User: A lysine on a helix of my target, a putative quinol monooxygenase from Pedobacter, faces acidic side chains on a nanobody. How do the two proteins fit together?

Target: MTFVIVGFVNTLTFAQSVQMVRIAKLEIYPEHLAQYKKLLEEEITSSIKKEPGVLTLYAVAEKDRPNFITIFETYLDEQAYQKHLKSPHFIKYKTSTEKMVKNLELIPCLPISLGAKQKH

Starting nanobody: QVQLQESGGGLVAAGGSLRLSCAASGNIFSIDFYGWYRQAPGKERELVASIWSDGDTYYADSVKGRFTISRDNAKNTVYLAMASLKPEDTAVYYCAAIDLSKLLRRKKREGNSVYWGQGTQVTVSS

A model of the two together, with the target as the first chain:
């Protein structure tokens, strides 16, 4: 009986403590890059401001291939991610940029360590 | 692969009402989202209302309380009921449909994930 109680507590702890992590790799048509970056900045700004469950959205471009963009994404949990997918600002970004994106790869990830310095 | 046909636009006096329709056909069973967008001359297209397959709805602040989105699954039609219309509601109104799973594909894009209608003009006279 004691082991069942411990297993039950551990199951609940894992479900609540696991951040959802994804990497998005995008290739943007060069003629659309400037407008794409503007729309991406708007989406990231809105998501961080309006959604407590969107923890990290770090977007970078490759230095030698600036139309190759990687976004590192973390969410509080699966529910936060699903809520984000339905948000008006995310839908605006996706619908406005659909024809600008030549290739998209979404990579679900298991976190090993999520370190960042605290903001002051 | 998905076709959207808007109807119901026209000229109406301020304070009046209109009901827009968006009839969907084709491979619509994977559509997760229907939205009404509008674009006034010289302005960017904006989302005014949407409905998700689970029934969740959204309204822009500028139309909240005046516009209502609904769907009739038997007719595969999405409606935008517009009341208390103002001159600033004048725009071309577009229906959009989204296949979210195609929009989020991991390896590469296959076909369209966002579908647009041709638009219907709404003009609100003062």
């Amino acid at each position: 009986m004691t082991f069942v109680i411990v297993g039950f507590v551990n199951t609940l702890t894992f479900a609540q403590s696991v951040q959802m992590v994804r990497i998005a790799k995008l290739e943007i048509y060069p003629e659309h890059l400037a407008q794409y970056k503007k729309l991406l900045e708007e989406e990231i700004t809105s998501s961080i401001k309006k959604e407590p469950g969107v923890l990290t959205l770090y977007a970078v471009a490759e230095k030698d291939r600036p139309n190759f963009i990687t976004i590192f994404e973390t969410y509080l949990d699966e529910q936060a991610y699903q809520k984000h997918l339905k948000s008006p600002h995310f839908i605006k970004y996706k619908t406005s940029t659909e024809k600008m994106v030549k290739n998209l790869e979404l990579i679900p990830c298991l976190p090993i360590s999520l370190g960042a310095k605290q903001k002051h | 692969q998905v076709q959207l046909q808007e109807s119901g636009g026209g000229l109406v006096a301020a304070g009046g009402s209109l009901r827009l329709s968006c009839a969907a056909s084709g491979n619509i069973f994977s559509i997760d989202f229907y939205g009404w967008y509008r674009q006034a001359p010289g302005k960017e297209r904006e989302l005014v209302a949407s409905i998700w397959s689970d029934g969740d709805t959204y309204y822009a602040d500028s139309v909240k309380g005046r516009f209502t989105i609904s769907r009739d699954n038997a007719k595969n039609t999405v409606y935008l009921a517009m009341a208390s219309l103002k001159p600033e509601d004048t725009a071309v109104y577009y229906c959009a449909a989204i296949d979210l799973s195609k929009l989020l594909r991991r390896k590469k894009r296959e076909g369209n994930s966002v579908y647009w209608g041709q638009g219907t003009q709404v003009t609100v006279s003062s």

Expert: All structures and outcomes here come from computational prediction, with nothing measured in a lab. Numbering each chain sequentially, that lysine is K86. It forms salt bridges with the binder's D54 and D56 in CDR2, while nearby W52 rests against target K86 and I91, and Y58 against target P88. F33 in CDR1 also meets target I91. In CDR3, L103 lies against target K94, L104 against target L85 and F90, and V114 against target T95, while S113 hydrogen-bonds to target E98.

User: What does K107R in CDR3 do?

Expert: It is predicted to be harmless but no help, so the starting design stays. The lysine only grazes target L104 and E105, and the arginine keeps the positive charge without finding a lasting partner.

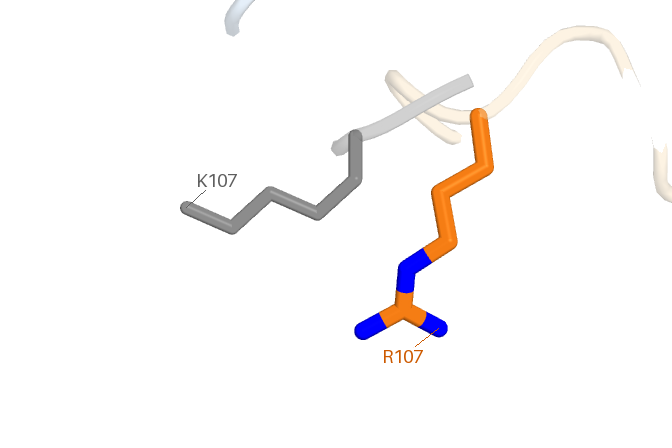
K107R, with the old side chain gray and the new one orange; target residues, blue in close-ups, are too distant to appear here. Throughout, dashed lines are the polar contacts of just the one model drawn; the text counts only contacts that most of the models share.

User: What about W52F in CDR2?

Expert: The variant ranks about the same and is not kept. Phenylalanine covers target K86 and I91 as tryptophan does, and binder L100 now reaches I91 too. The smaller aromatic ring seems sufficient.

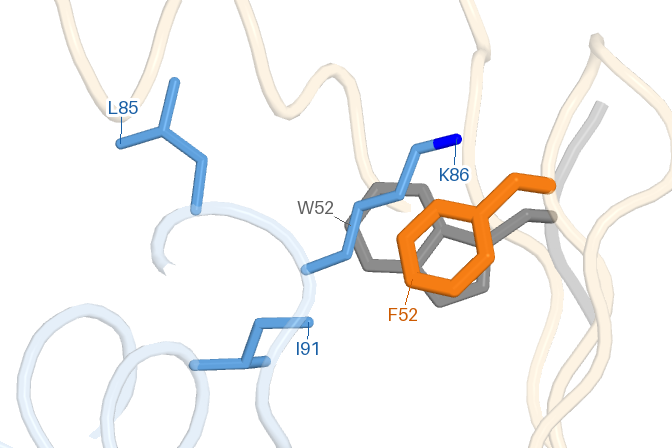
W52F beside target L85, K86 and I91.

User: And Y58K in CDR2, with I98V and L100P in CDR3?

Expert: This variant ranks far worse. Beforehand, binder Y58 leans on target P88, I98 skims target I91 and T95, and L100 skims target L85. The variant cannot be placed reliably, so its contacts are unknown. Losing a ring against the target's proline or constraining the CDR3 backbone could hurt, but no edit can be singled out.

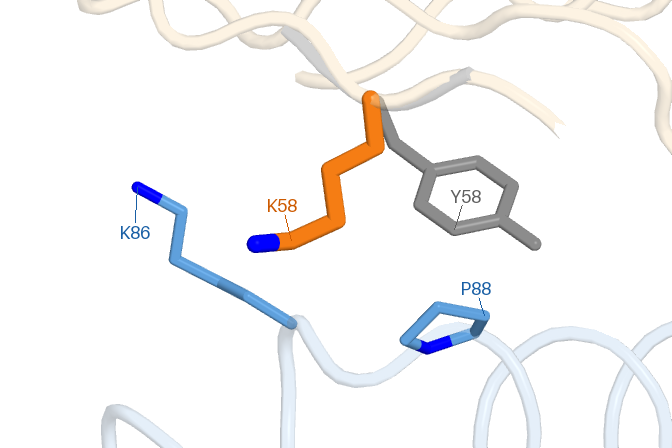
Y58K laid onto the earlier pose, near target K86 and P88.

User: How does F33E in CDR1 fare with L104I and K108Y in CDR3?

Expert: It underperforms in silico. Binder I104 retains the leucine's contacts with target L85 and F90. Y108, replacing a lysine with no stable partner, lies against target N103 and makes a backbone-to-backbone hydrogen bond with target L104. However, E33 loses the phenylalanine's packing on target I91. A charge suits that nonpolar side chain poorly, which may outweigh the additions, though the edits are not separated.

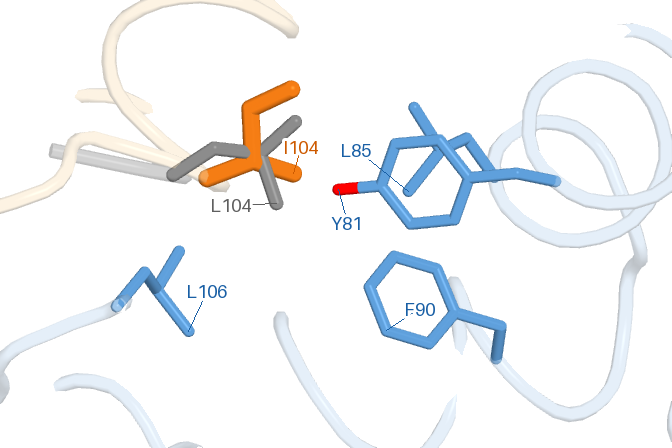
Binder L104I among target Y81, L85, F90 and L106.

User: What if W52F comes with S101A and R106P in CDR3?

Expert: The variant ranks better and becomes the best design so far, carrying all three edits forward. F52 again covers target K86 and I91, with binder L100 joining in on I91. Binder position 101 has no steady contact either way, and P106 only brushes target L104, as the arginine does. Since W52F alone is neutral, the CDR3 edits may help by shaping the loop, but the contacts don't explain the gain.

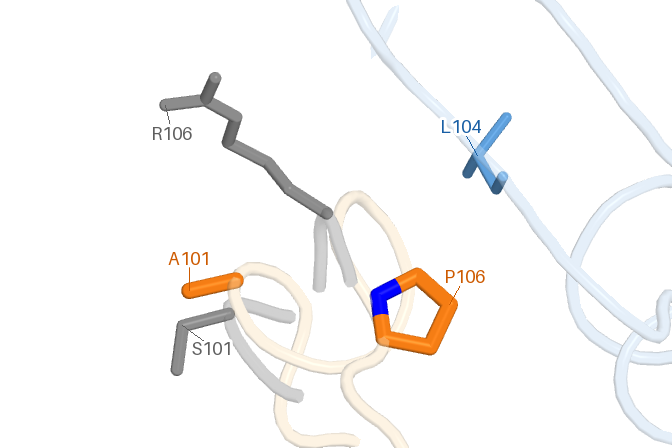
R106P and S101A, with target L104.

User: What happens with I98M and R109K, both in CDR3?

Expert: Together they are predicted to boost binding, and both are kept. Where isoleucine hardly reaches target I91 and T95, methionine settles against them. Neither residue at binder position 109 holds on to the target. The longer, flexible nonpolar chain plausibly fills a gap, although no variant isolates I98M.

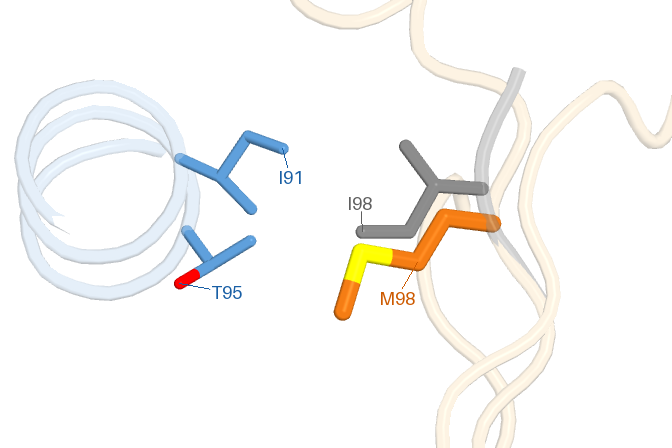
I98M next to target I91 and T95.

User: And S113K in CDR3?

Expert: It is predicted to bind worse than the best design so far. Serine's hydrogen bond to target E98 gives way to a glancing contact, despite the opposite charges. The binder shifts, gaining contacts from Y37 to target T95 and D56 to target K86, but losing those from F52 to target I91, L103 to target E98 and L104 to target F90. A short hydroxyl side chain apparently fits this spot better.

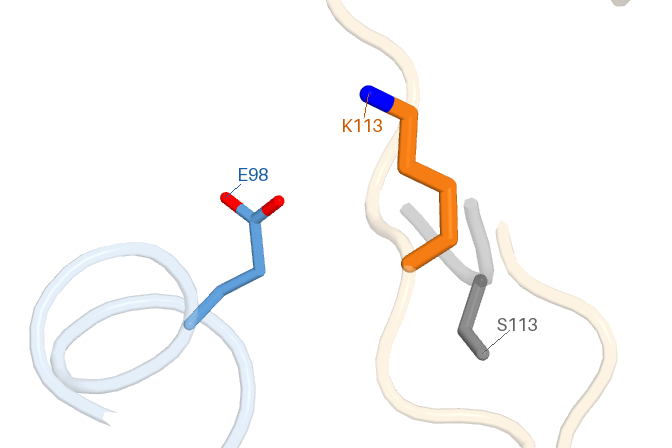
S113K near target E98.

User: What does K108G in CDR3 do?

Expert: This variant outperforms the best design so far in silico and takes its place. The lysine only skirts target E98 and V101, and glycine has no lasting contact. Binder L104 trades target K94 for target L106, which binder P106 releases, and binder R105 approaches the similarly charged target R22. Glycine's backbone freedom may let the loop seat its leucine better, despite that possible repulsion.

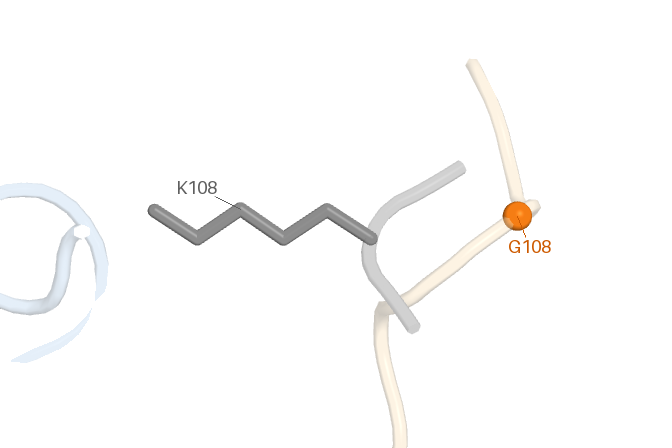
K108G, with no target residue near enough to draw.

User: How about L103G in the same loop?

Expert: It is predicted to diminish binding sharply. In the best design so far, L103 lies along target K94, T95 and E98, whereas glycine scarcely reaches target K94 and L104. The binder moves: Y37 and V114 gain contacts, but F52 leaves target I91 and binder L104 leaves target L85 and F90. The leucine at 103 seems to help position its neighbours as well as cover the helix.

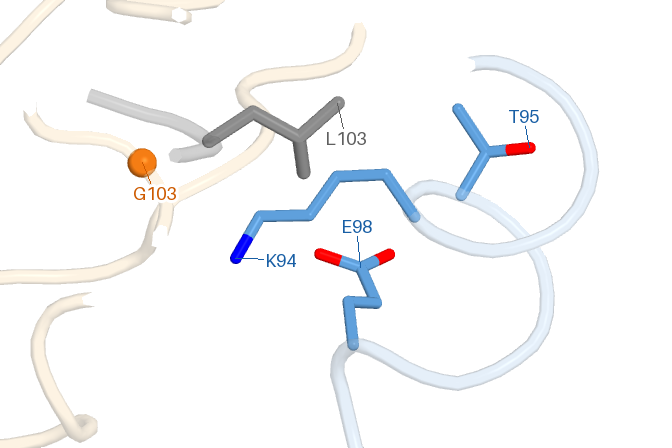
L103G facing target K94, T95 and E98.

User: And L103P?

Expert: That ranks far worse too. Proline meets the target's strand residues L104 and L106 instead of the helix. In the altered pose, binder M98, L100 and V114 pick up contacts, but binder L104 loses target L85, F90 and L106. Proline is nonpolar, yet its ring restricts the backbone and probably redirects the loop.

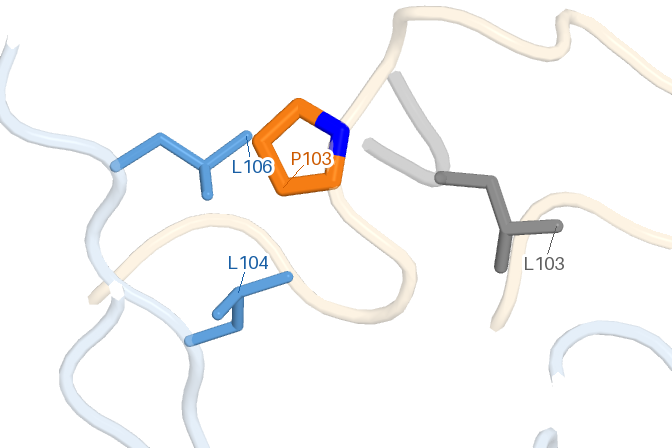
L103P beside target L104 and L106.

User: What about L103W?

Expert: It underperforms by a wide margin in silico. Tryptophan keeps target K94 and reaches target L104, but gives up the leucine's packing on T95 and E98. The pose changes, parting binder L104 from target F90 and binder R105 from target R22. Extra bulk appears to be no substitute for leucine's shape.

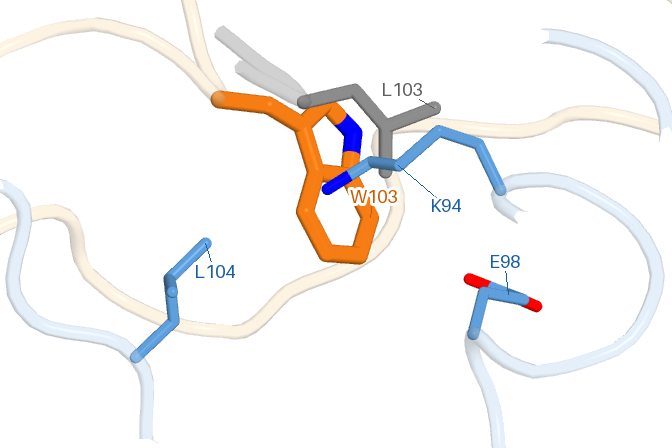
L103W with target K94, E98 and L104.

User: How do D54E in CDR2 and S113G in CDR3 do together?

Expert: They are predicted to be very harmful. D54 normally forms a salt bridge with target K86, and S113 a hydrogen bond with target E98, but no dependable arrangement emerges for the variant. Glutamate holds the charge farther out and glycine removes the hydroxyl, so either or both could be responsible.

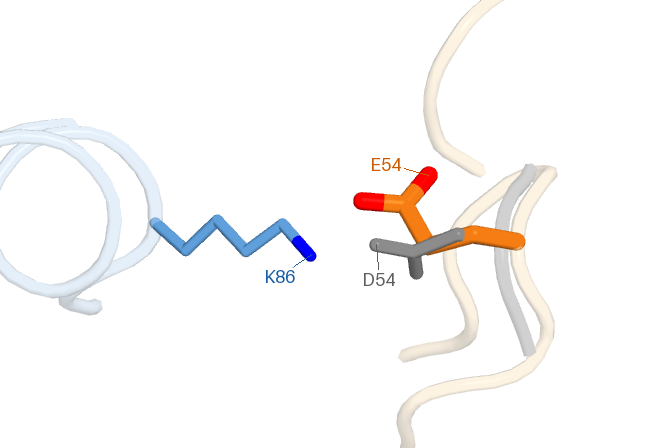
D54E laid onto the earlier pose, near target K86.

User: And S113V on its own?

Expert: The variant ranks worse. Valine rests against target E98, but its side chain cannot donate serine's hydrogen bond. Binder L103 also loses target T95, and binder L104 loses target L106. Taken with S113K, this suggests that the position favors a small hydrogen-bond donor.

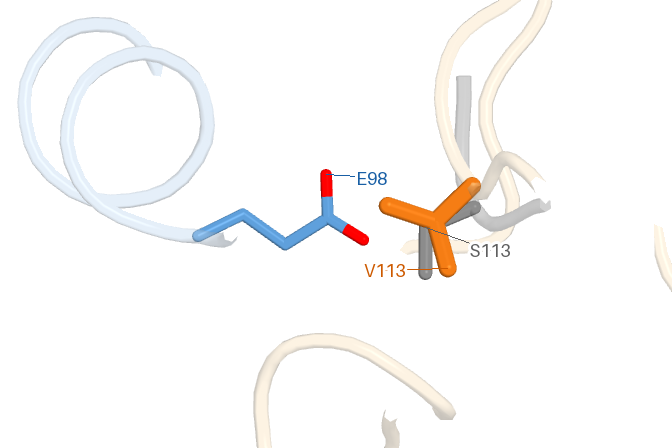
S113V beside target E98.

User: What does D56N in CDR2 do?

Expert: Predicted binding is greatly diminished. Asparagine is about the size of aspartate but neutral, and the salt bridge to target K86 disappears with no stable contact in its place. As the binder shifts, its L100, L103 and L104 lose target I91, T95 and L106, respectively. The charge seems to help hold the whole arrangement in place.

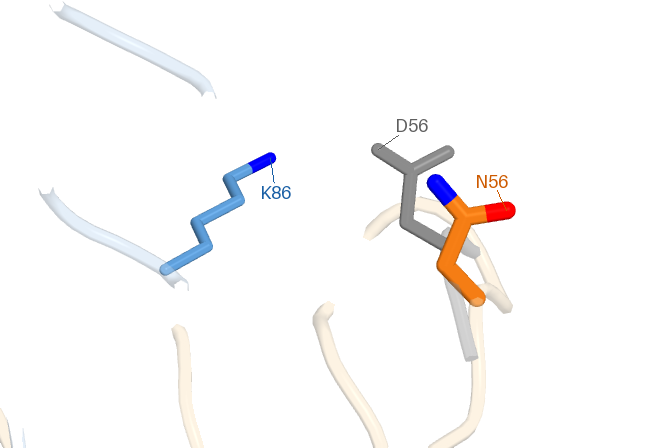
D56N near target K86.

User: How does L103Y in CDR3 fare?

Expert: It ranks far worse than the best design so far. Tyrosine contacts target L85, F90, K94, L104 and L106, hydrogen-bonds to K94, and makes a backbone hydrogen bond with target Y81. Yet it abandons the leucine's contacts with T95 and E98, the pose moves, and binder L104 loses target F90 and L106. The ring may be taking its neighbour's place, so a well-connected side chain need not improve the interface.

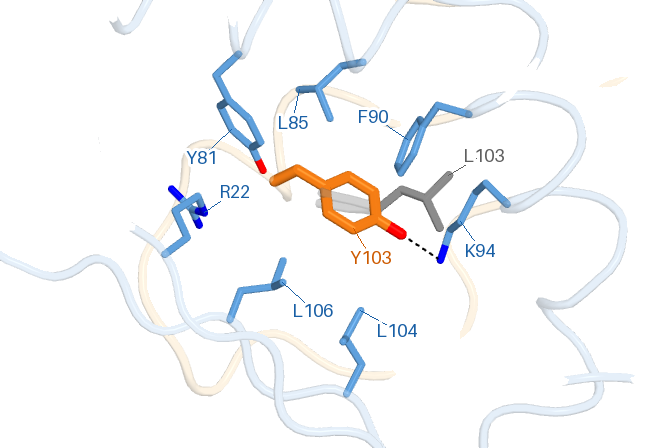
L103Y among target residues including Y81, L85, F90, K94 and L106.

User: What about F33I, F52Q and M98F, one in each CDR?

Expert: The variant is predicted to bind much worse. F98 retains methionine's contacts with target I91 and T95. However, I33 moves from target I91 to K86, while Q52 loses I91 and hydrogen-bonds to K86. Binder L100 also leaves I91, and D54 and D56 lose their salt bridges. Uncovering the isoleucine and crowding the lysine is a likely cause, with no single edit clearly to blame.

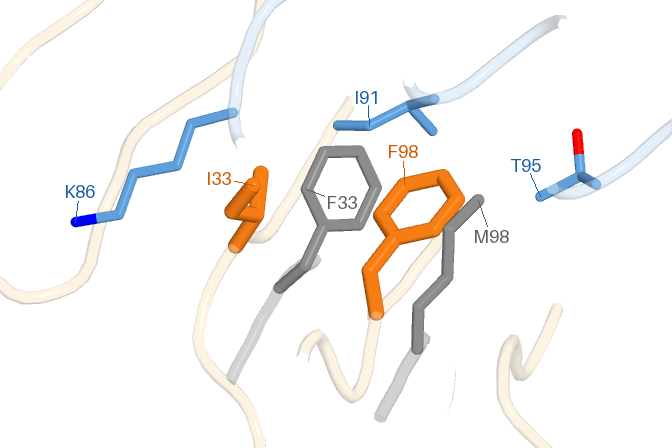
M98F and F33I, with target K86, I91 and T95.

User: And F33R in CDR1, with L103Y and V114I in CDR3?

Expert: This combination underperforms heavily in silico. R33 exchanges packing on target I91 for a hydrogen bond to the backbone of target L85. Y103 keeps only K94 of the leucine's target partners, while I114 adds target E98 to T95. The binder shifts, its L100 leaving target I91 and its L104 leaving target F90. L103Y already ranks far worse alone, so the effects of the other edits are unclear.

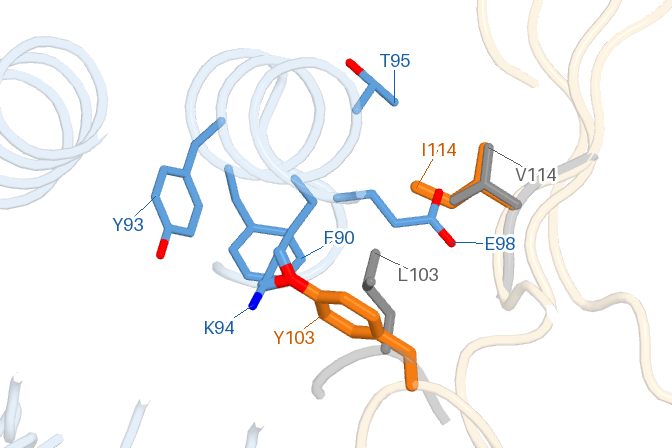
L103Y and V114I near target F90, Y93, K94, T95 and E98.

User: Which design comes out best overall?

Expert: The one carrying W52F, I98M, S101A, R106P, K108G and R109K. It ranks far better than the start, and its interface is predicted with confidence.

Final nanobody: QVQLQESGGGLVAAGGSLRLSCAASGNIFSIDFYGWYRQAPGKERELVASIFSDGDTYYADSVKGRFTISRDNAKNTVYLAMASLKPEDTAVYYCAAMDLAKLLRPKGKEGNSVYWGQGTQVTVSS

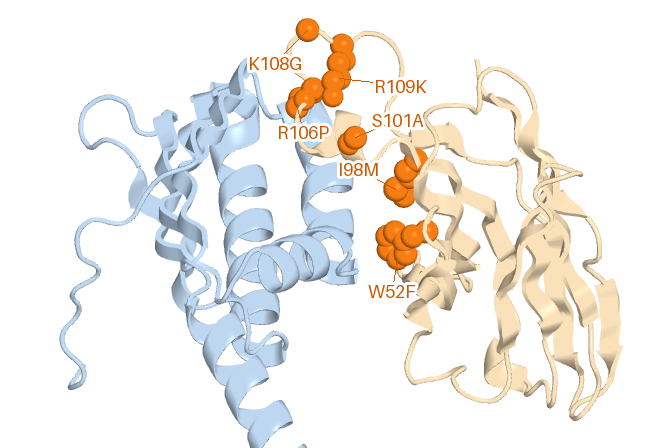
The final complex, with the target pale blue, the binder pale orange and side chains that differ from the start as orange spheres.

User: What does this target want from a binder?

Expert: The predictions favor nonpolar cover around target I91, supplied by binder F33, an aromatic ring at 52, M98 and L100. They favor aspartates at binder 54 and 56 facing target K86, with the clearest evidence for D56. In CDR3, they favor leucine at 103 along target K94, T95 and E98, binder L104 against target L85, F90 and L106, and serine at 113 to hydrogen-bond with target E98. Glycine at binder 108 seems to help indirectly.

Binder V114 on target T95, Y58 and framework L47 on target P88, and a salt bridge from framework E44 to target K92 complete the modelled interface, though none is tested alone.

The predictions argue against neutralizing binder D56, replacing S113 with lysine or valine, or replacing L103 with glycine, proline or a large aromatic ring. Variants that pull binder F33 off target I91, or binder L104 off target F90, consistently rank worse, whatever contacts they gain elsewhere.